Reading a minibinder interface against a Bacillales CDI immunity protein

How can a helical binder grip a surface that mixes aromatic rings with charged groups? Covering the rings shields them from water, but burying a charge is costly unless it finds a partner. This site on a CDI immunity protein domain-containing protein from Bacillales poses that problem, with nonpolar side chains on its strands, acid-rich loops and a few lysines.

Target sequence: MQESKKEKLLKLYYSHIGDGYFLDALNKFSNRQGFGIEDIWCVFANEYKSWEEDYFGETGVAYYFDYPAVENDEVITLDEKSFYIYLLDASEDYLTRNPTDEQEVKKYLKIIKSKLNITQIK

Starting 70-residue minibinder: QEEERRRKSQGLRELRRALFRKFRADDSEIIAAAADRFQAINDPAEIESLLERIEPARGNPEELREILRQ

The predicted pose of the binder on its target:
């Protein structure tokens, strides 16, 4: 089944972070802060002033994929609900390889959900 | 002015990119300080002066903190 370009890039973001930095990323997200390594990184909307050219609104997360990590620079913006859904998927994947981190990951996900005011995910 | 806004935004974009490449613990505080500093500047010459000071310090958090304190 064909994945959208967006889905492929979001998988790349988390695979680039890898298992070694996944908990560090969760910690940053729990503070409404972006996380990145080299040429693949993200920024929350609250980290931009409204006068900045890269400002994309009051909420959401922007992901940047810069050459040479990708052939052509790409930007993806997600609303906070979509961000959290992809994060849950990435967290589930991480836990298949790192089951002893389950309680720590669940703690971060609860904090992130609360910080982003996500109340409508079932 | 639109050109001043563009210069500030470009500086912050490059600073964010440099800091996130290193994923240091206090990079978000440095970005916030830089954004506040740029927002407060109205003189084009001061914008360019700050950009020129930040550029060579992008890999040095302690130097960036010093620059932004001034």
């Amino acid at each position: 089944m064909q994945e959208s370009k967006k889905e492929k890039l979001l998988k790349l973001y988390y695979s680039h972070i890898g298992d070694g930095y996944f908990l560090d990323a969760l910690n940053k997200f729990s503070n409404r802060q972006g996380f990145g390594i080299e040429d693949i990184w993200c920024v929350f909307a609250n980290e931009y002033k409204s006068w900045e050219e890269d400002y994309f609104g009051e909420t959401g997360v922007a992901y940047y994929f810069d050459y040479p990590a990708v052939e052509n620079d790409e930007v993806i913006t997600l609303d906070e609900k979509s961000f959290y859904i992809y994060l849950l998927d990435a967290s589930e994947d991480y836990l298949t390889r790192n089951p002893t981190d389950e309680q720590e990951v669940k703690k971060y996900l609860k904090i992130i959900k609360s910080k982003l005011n996500i109340t409508q995910i079932k | 002015q639109e050109e001043e806004r563009r210069r500030k935004s470009q500086g912050l974009r490059e600073l964010r990119r440099a800091l996130f490449r290193k994923f240091r613990a206090d990079d978000s505080e440095i970005i916030a300080a830089a954004a506040d500093r740029f927002q407060a500047i109205n003189d084009p010459a001061e914008i360019e002066s700050l950009l020129e000071r930040i550029e060579p310090a992008r890999g040095n958090p302690e130097e960036l903190r010093e620059i932004l304190r001034q």

All structures and binding outcomes here come from computation, not experiment. Each mutant carries an edit to the template, meaning the best binder so far.

1. Problem: What does Phe20→Val in the binder's first helix do? Solution: The mutant ranks lower. Phe20 rests against target strand residues Trp41 and Val43, and with valine no reliable pose emerges. The smaller side chain probably fits this patch less well.

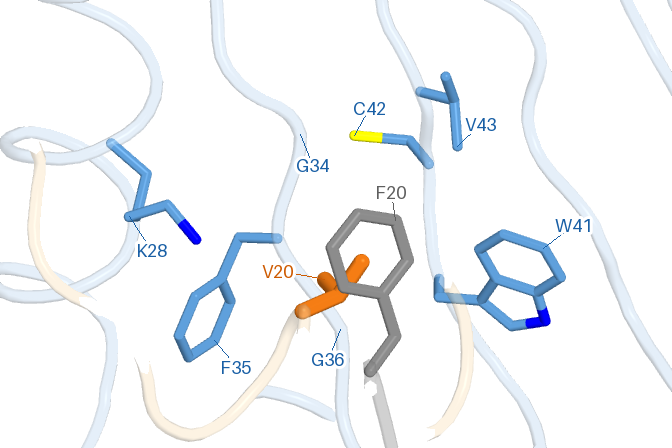
Phe20→Val near target Trp41 and Val43, with the old side chain gray, the new one orange and target residues blue. The close-ups each come from a single predicted structure, whose polar contacts are dashed; the text goes by what most predictions agree on, which may be fewer bonds.

2. Problem: How does Lys8→Gly, earlier in that helix, fare? Solution: It is predicted to bind more weakly. Lys8 lies against target loop residue Trp51, whereas the mutant's placement is uncertain. Glycine presumably gives up both hydrocarbon contact with the ring and helix stability.

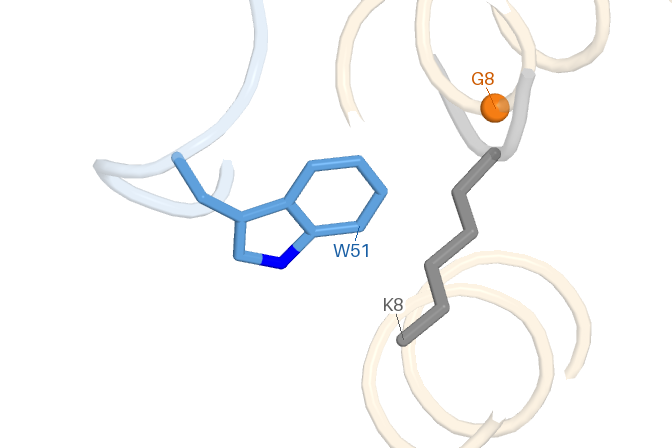
Lys8→Gly beside target Trp51.

3. Problem: What follows from Ala35→Arg in the second helix? Solution: The mutant ranks far lower. Ala35 touches target Lys49, so arginine may bring unwelcome bulk and positive charge, though the modelled complex is too uncertain to confirm this.

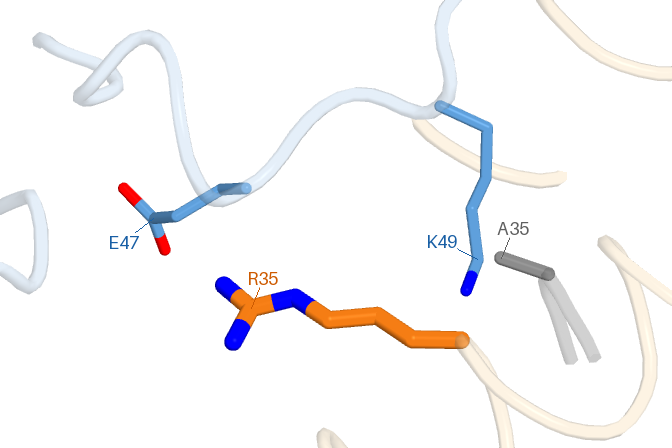
Ala35→Arg laid onto the template's pose, near target Glu47 and Lys49.

4. Problem: Where does Ser9→Asp in the first helix place? Solution: It comes out far behind in the prediction. Ser9 nestles against target Glu52 and Glu53 and hydrogen-bonds to the latter's backbone. The mutant has no dependable pose, plausibly because this acidic loop repels another carboxylate.

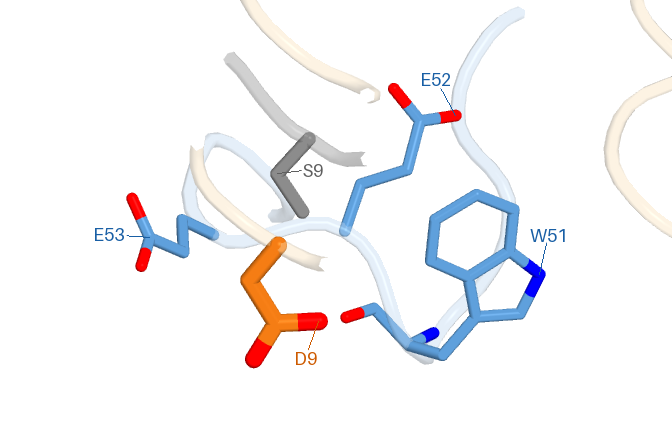
Ser9→Asp laid onto the template's pose, near target Trp51, Glu52 and Glu53.

5. Problem: What does Arg17→Lys in the first helix change? Solution: The mutant is predicted to bind more tightly and becomes the template. Lysine keeps the salt bridges to target Asp39 and Asp66 and the contact with Trp41. Binder Arg13 now reaches target Trp41, binder Phe20 meets target Phe35, and binder Arg21 shifts from target Glu38 to Ile37. The slimmer cation may let its neighbours settle closer.

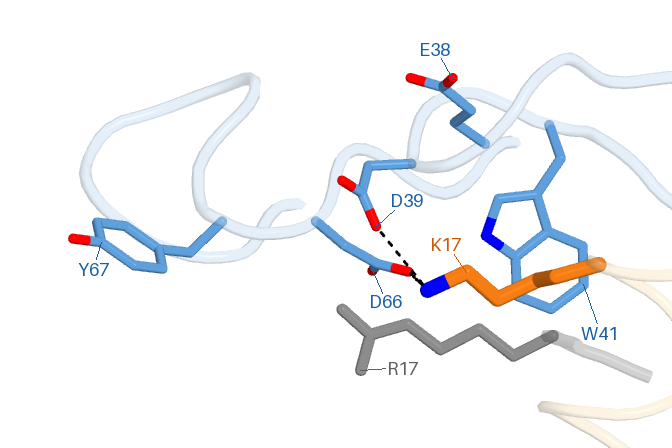
Arg17→Lys among target Asp39, Trp41 and Asp66.

6. Problem: How does Asp36→Gln in the second helix compare? Solution: It is predicted to destabilize the complex greatly. Asp36 forms a salt bridge with target Lys49, which neutral glutamine cannot reproduce. No trustworthy pose remains, suggesting that this charge pair helps locate the helix.

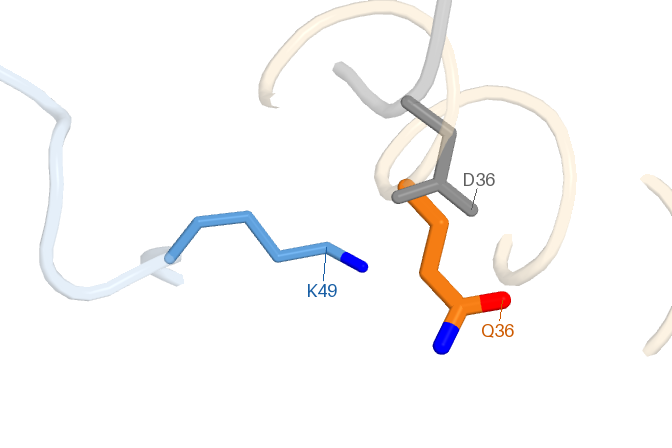
Asp36→Gln laid onto the template's pose, beside target Lys49.

7. Problem: What happens with Arg21→His in the first helix? Solution: It ranks about the same, so the template keeps arginine. Both side chains touch target Tyr21 and Ile37. Histidine adds target Phe35 while binder Ser28 leaves target Gln33, and these changes may cancel.

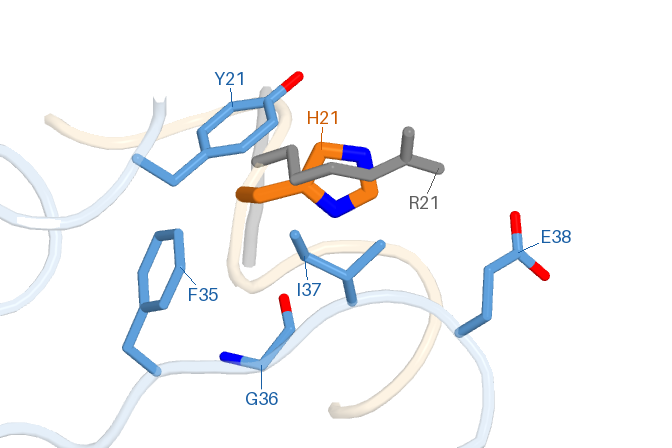
Arg21→His near target Tyr21, Phe35 and Ile37.

8. Problem: How does Lys8→Val fare? Solution: It ranks far lower. The mutant cannot be placed with confidence. Like glycine, valine lacks the long chain that lysine lays against target Trp51 and is less suited to a helix, either of which could explain the loss.

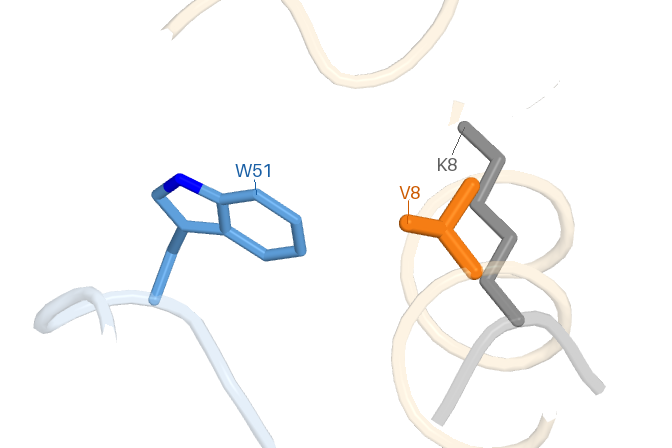
Lys8→Val beside target Trp51.

9. Problem: What does Asp27→Ala in the second helix do? Solution: It comes out ahead in the prediction and is carried forward. The salt bridge to target Lys28 disappears, and alanine has no lasting partner. Elsewhere, binder Arg21 replaces Lys17 in pairing with target Asp39, and binder Arg24 gains contact with target Phe35. The benefit may come from this rearrangement or from alanine's preference for helices.

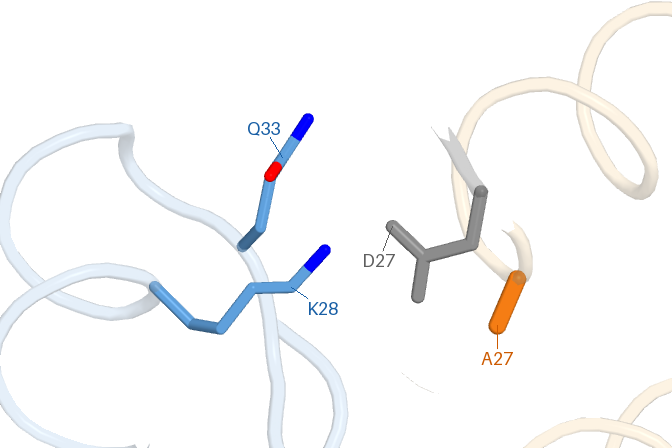
Asp27→Ala near target Lys28 and Gln33.

10. Problem: Where does Ala35→Gly place? Solution: It is predicted to bind much more weakly. Glycine loses the contact with target Lys49. Despite some new contacts elsewhere, binder Leu12, Arg13 and Lys17 lose interactions with target Glu52, Glu53 and Trp41, respectively. Alanine's methyl group seems to be a well-sized spacer that also steadies the helix.

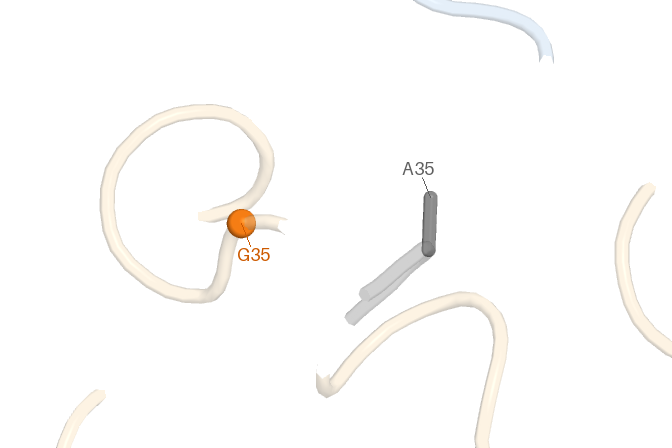
Ala35→Gly with the old binder laid onto the new pose and no target residue close enough to draw.

11. Problem: What follows from Arg16→Gln in the first helix? Solution: The mutant comes out far behind in the prediction. Arg16 lies against target Trp41 and Tyr48, hydrogen-bonds to the Glu47 backbone and pairs with Glu52. Glutamine yields no reliable pose, probably lacking the reach and charge for these roles.

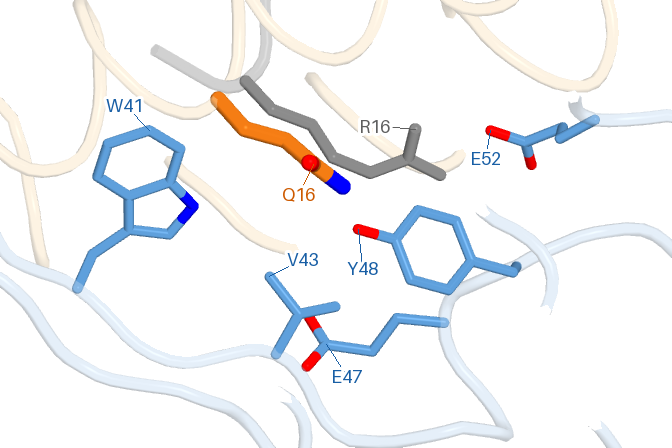
Arg16→Gln among target Trp41, Glu47, Tyr48 and Glu52.

12. Problem: How does Ser28→Glu in the second helix compare? Solution: It ranks far lower. Serine touches target Gln33 and hydrogen-bonds to target Glu47. Glutamate keeps the first contact and gains a salt bridge to target Lys28, but puts negative charge beside Glu47. Trading a hydrogen bond for repulsion likely outweighs the new pair.

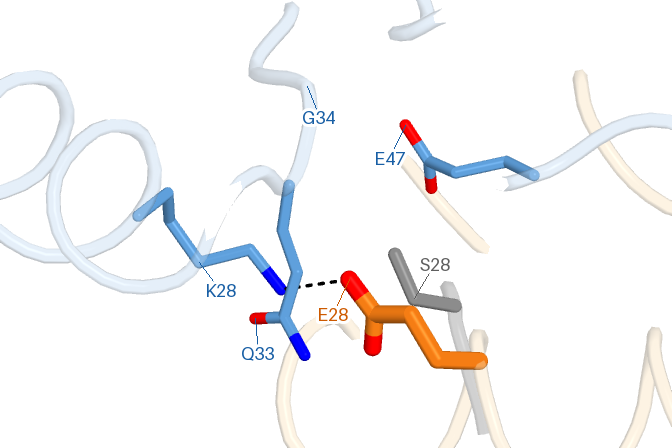
Ser28→Glu near target Lys28, Gln33 and Glu47.

13. Problem: What does Arg16→Pro do? Solution: It is predicted to destabilize the complex severely. Proline cannot replace arginine's bonds to target Glu47 and Glu52, and it may kink the first helix. The mutant's position on the target is unresolved.

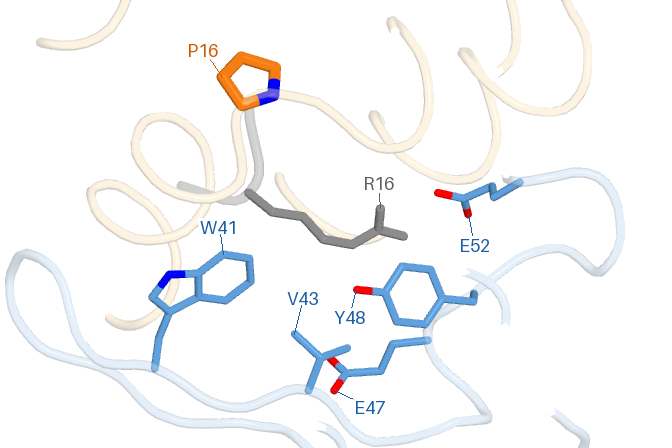
Arg16→Pro laid onto the template's pose, near target Trp41, Glu47, Tyr48 and Glu52.

14. Problem: How does Phe20→Trp fare? Solution: It is predicted to bind far more weakly. In this template, Phe20 covers target Gly34, Phe35, Gly36, Trp41 and Val43. Tryptophan loses Val43, and binder Arg24 loses its backbone hydrogen bond to target Lys28. Together with the valine result, this suggests a surface sized for phenylalanine.

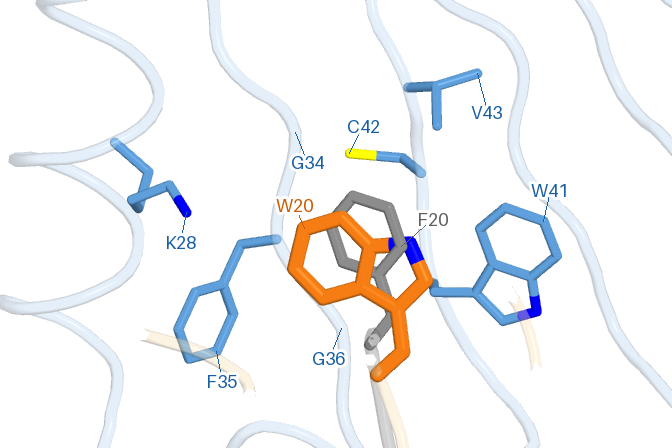
Phe20→Trp against target Gly34, Phe35, Gly36, Trp41 and Val43.

15. Problem: What happens with Arg24→Pro in the second helix? Solution: The mutant ranks far higher and becomes the template. Arginine touches target Tyr21, Phe35 and Gly36, whereas proline sits against nonpolar Phe35 and Ile37. Binder Ala25 takes over the backbone hydrogen bond to target Lys28, and binder Arg21 bonds backbone to backbone with target Glu38. Here at the start of a helix, proline's rigid ring may hold the chain in a favorable shape.

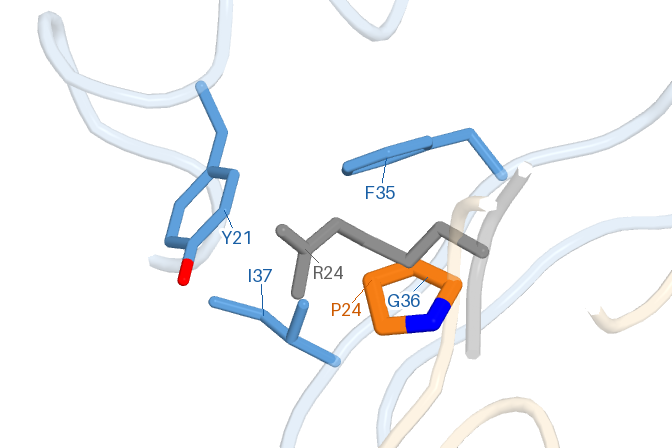
Arg24→Pro near target Tyr21, Phe35 and Ile37.

16. Problem: Where does Ala35→Arg place on this template? Solution: It comes out behind in the prediction. Arginine hydrogen-bonds to the target's Glu47 backbone and touches Glu52, but brings its positive charge close to Lys49. Binder Asp36 loses its salt bridge to that lysine, and these costs probably exceed the gains.

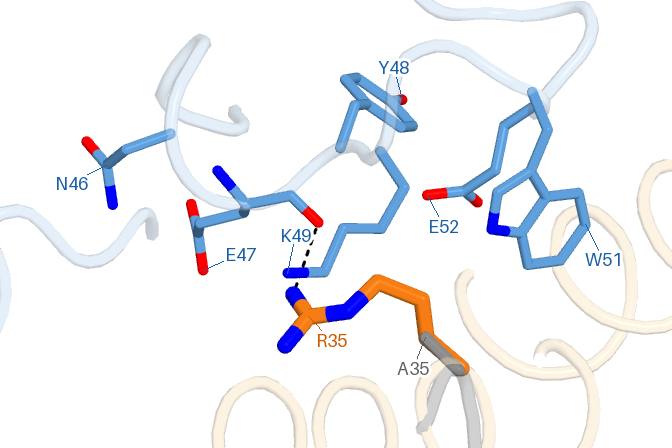
Ala35→Arg among target Glu47, Lys49 and Glu52.

17. Problem: What follows from Arg16→Leu? Solution: The mutant ranks far lower. Leucine still touches target Trp41 but loses Tyr48, Glu47 and Glu52, while binder Phe20 slips from target Gly34 and Val43. Hydrocarbon alone apparently cannot do arginine's job.

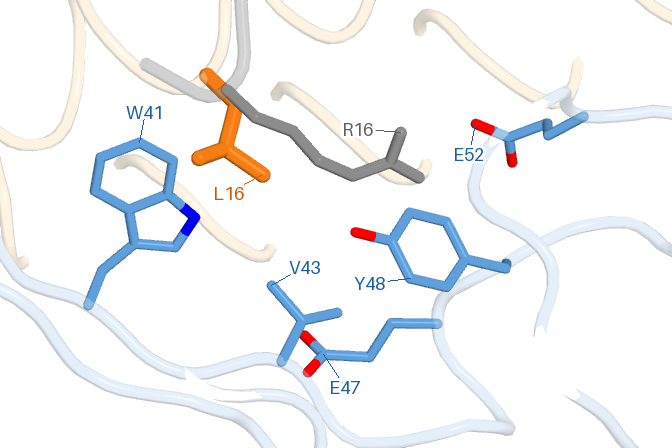
Arg16→Leu near target Trp41, Glu47, Tyr48 and Glu52.

18. Problem: How does Arg16→Phe compare? Solution: It is predicted to bind much more weakly. The ring meets target Trp41 and Val43, while binder Phe20 loses its own contact with Val43. The bonds to target Glu47 and Glu52 are gone, and gains elsewhere, including a salt bridge from binder Lys17 to target Asp66, seem unable to compensate.

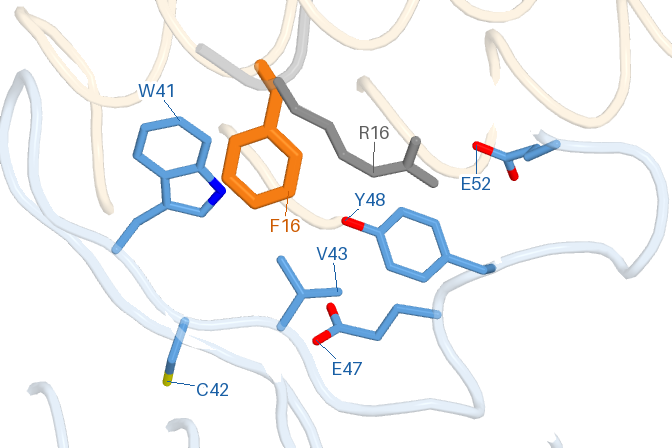
Arg16→Phe near target Trp41, Val43, Glu47 and Glu52.

The best design overall is Arg17→Lys/Arg24→Pro/Asp27→Ala, which ranks far higher than the start and has a confidently predicted interface.

Final sequence: QEEERRRKSQGLRELRKALFRKFPADASEIIAAAADRFQAINDPAEIESLLERIEPARGNPEELREILRQ

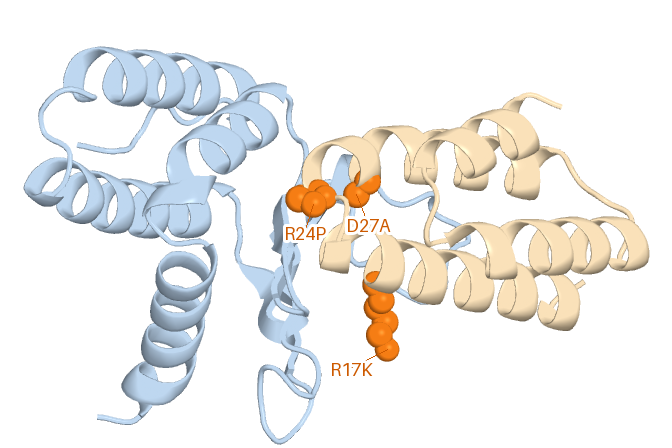
The final complex, with the target pale blue, the binder pale orange and side chains that differ from the start as orange spheres.

The predictions favor a first helix anchored by Phe20, fitted to the target's strands, and Arg16, which combines contact with target Trp41 and Tyr48 with polar bonds to Glu47 and Glu52. Along that helix they prefer the long Lys8 against target Trp51, the small, neutral Ser9 beside the acidic loop, and lysine over arginine at position 17. Binder position 21 accepts arginine or histidine.

In the second helix, they favor Pro24 against target Phe35 and Ile37, alanine at 27, the small hydrogen-bond donor Ser28, and Ala35 with Asp36 beside target Lys49. They disfavor acids at binder positions 9 and 28, a change of size at 20 or 35, a shorter side chain at 8, and loss of the charge at 16 or 36.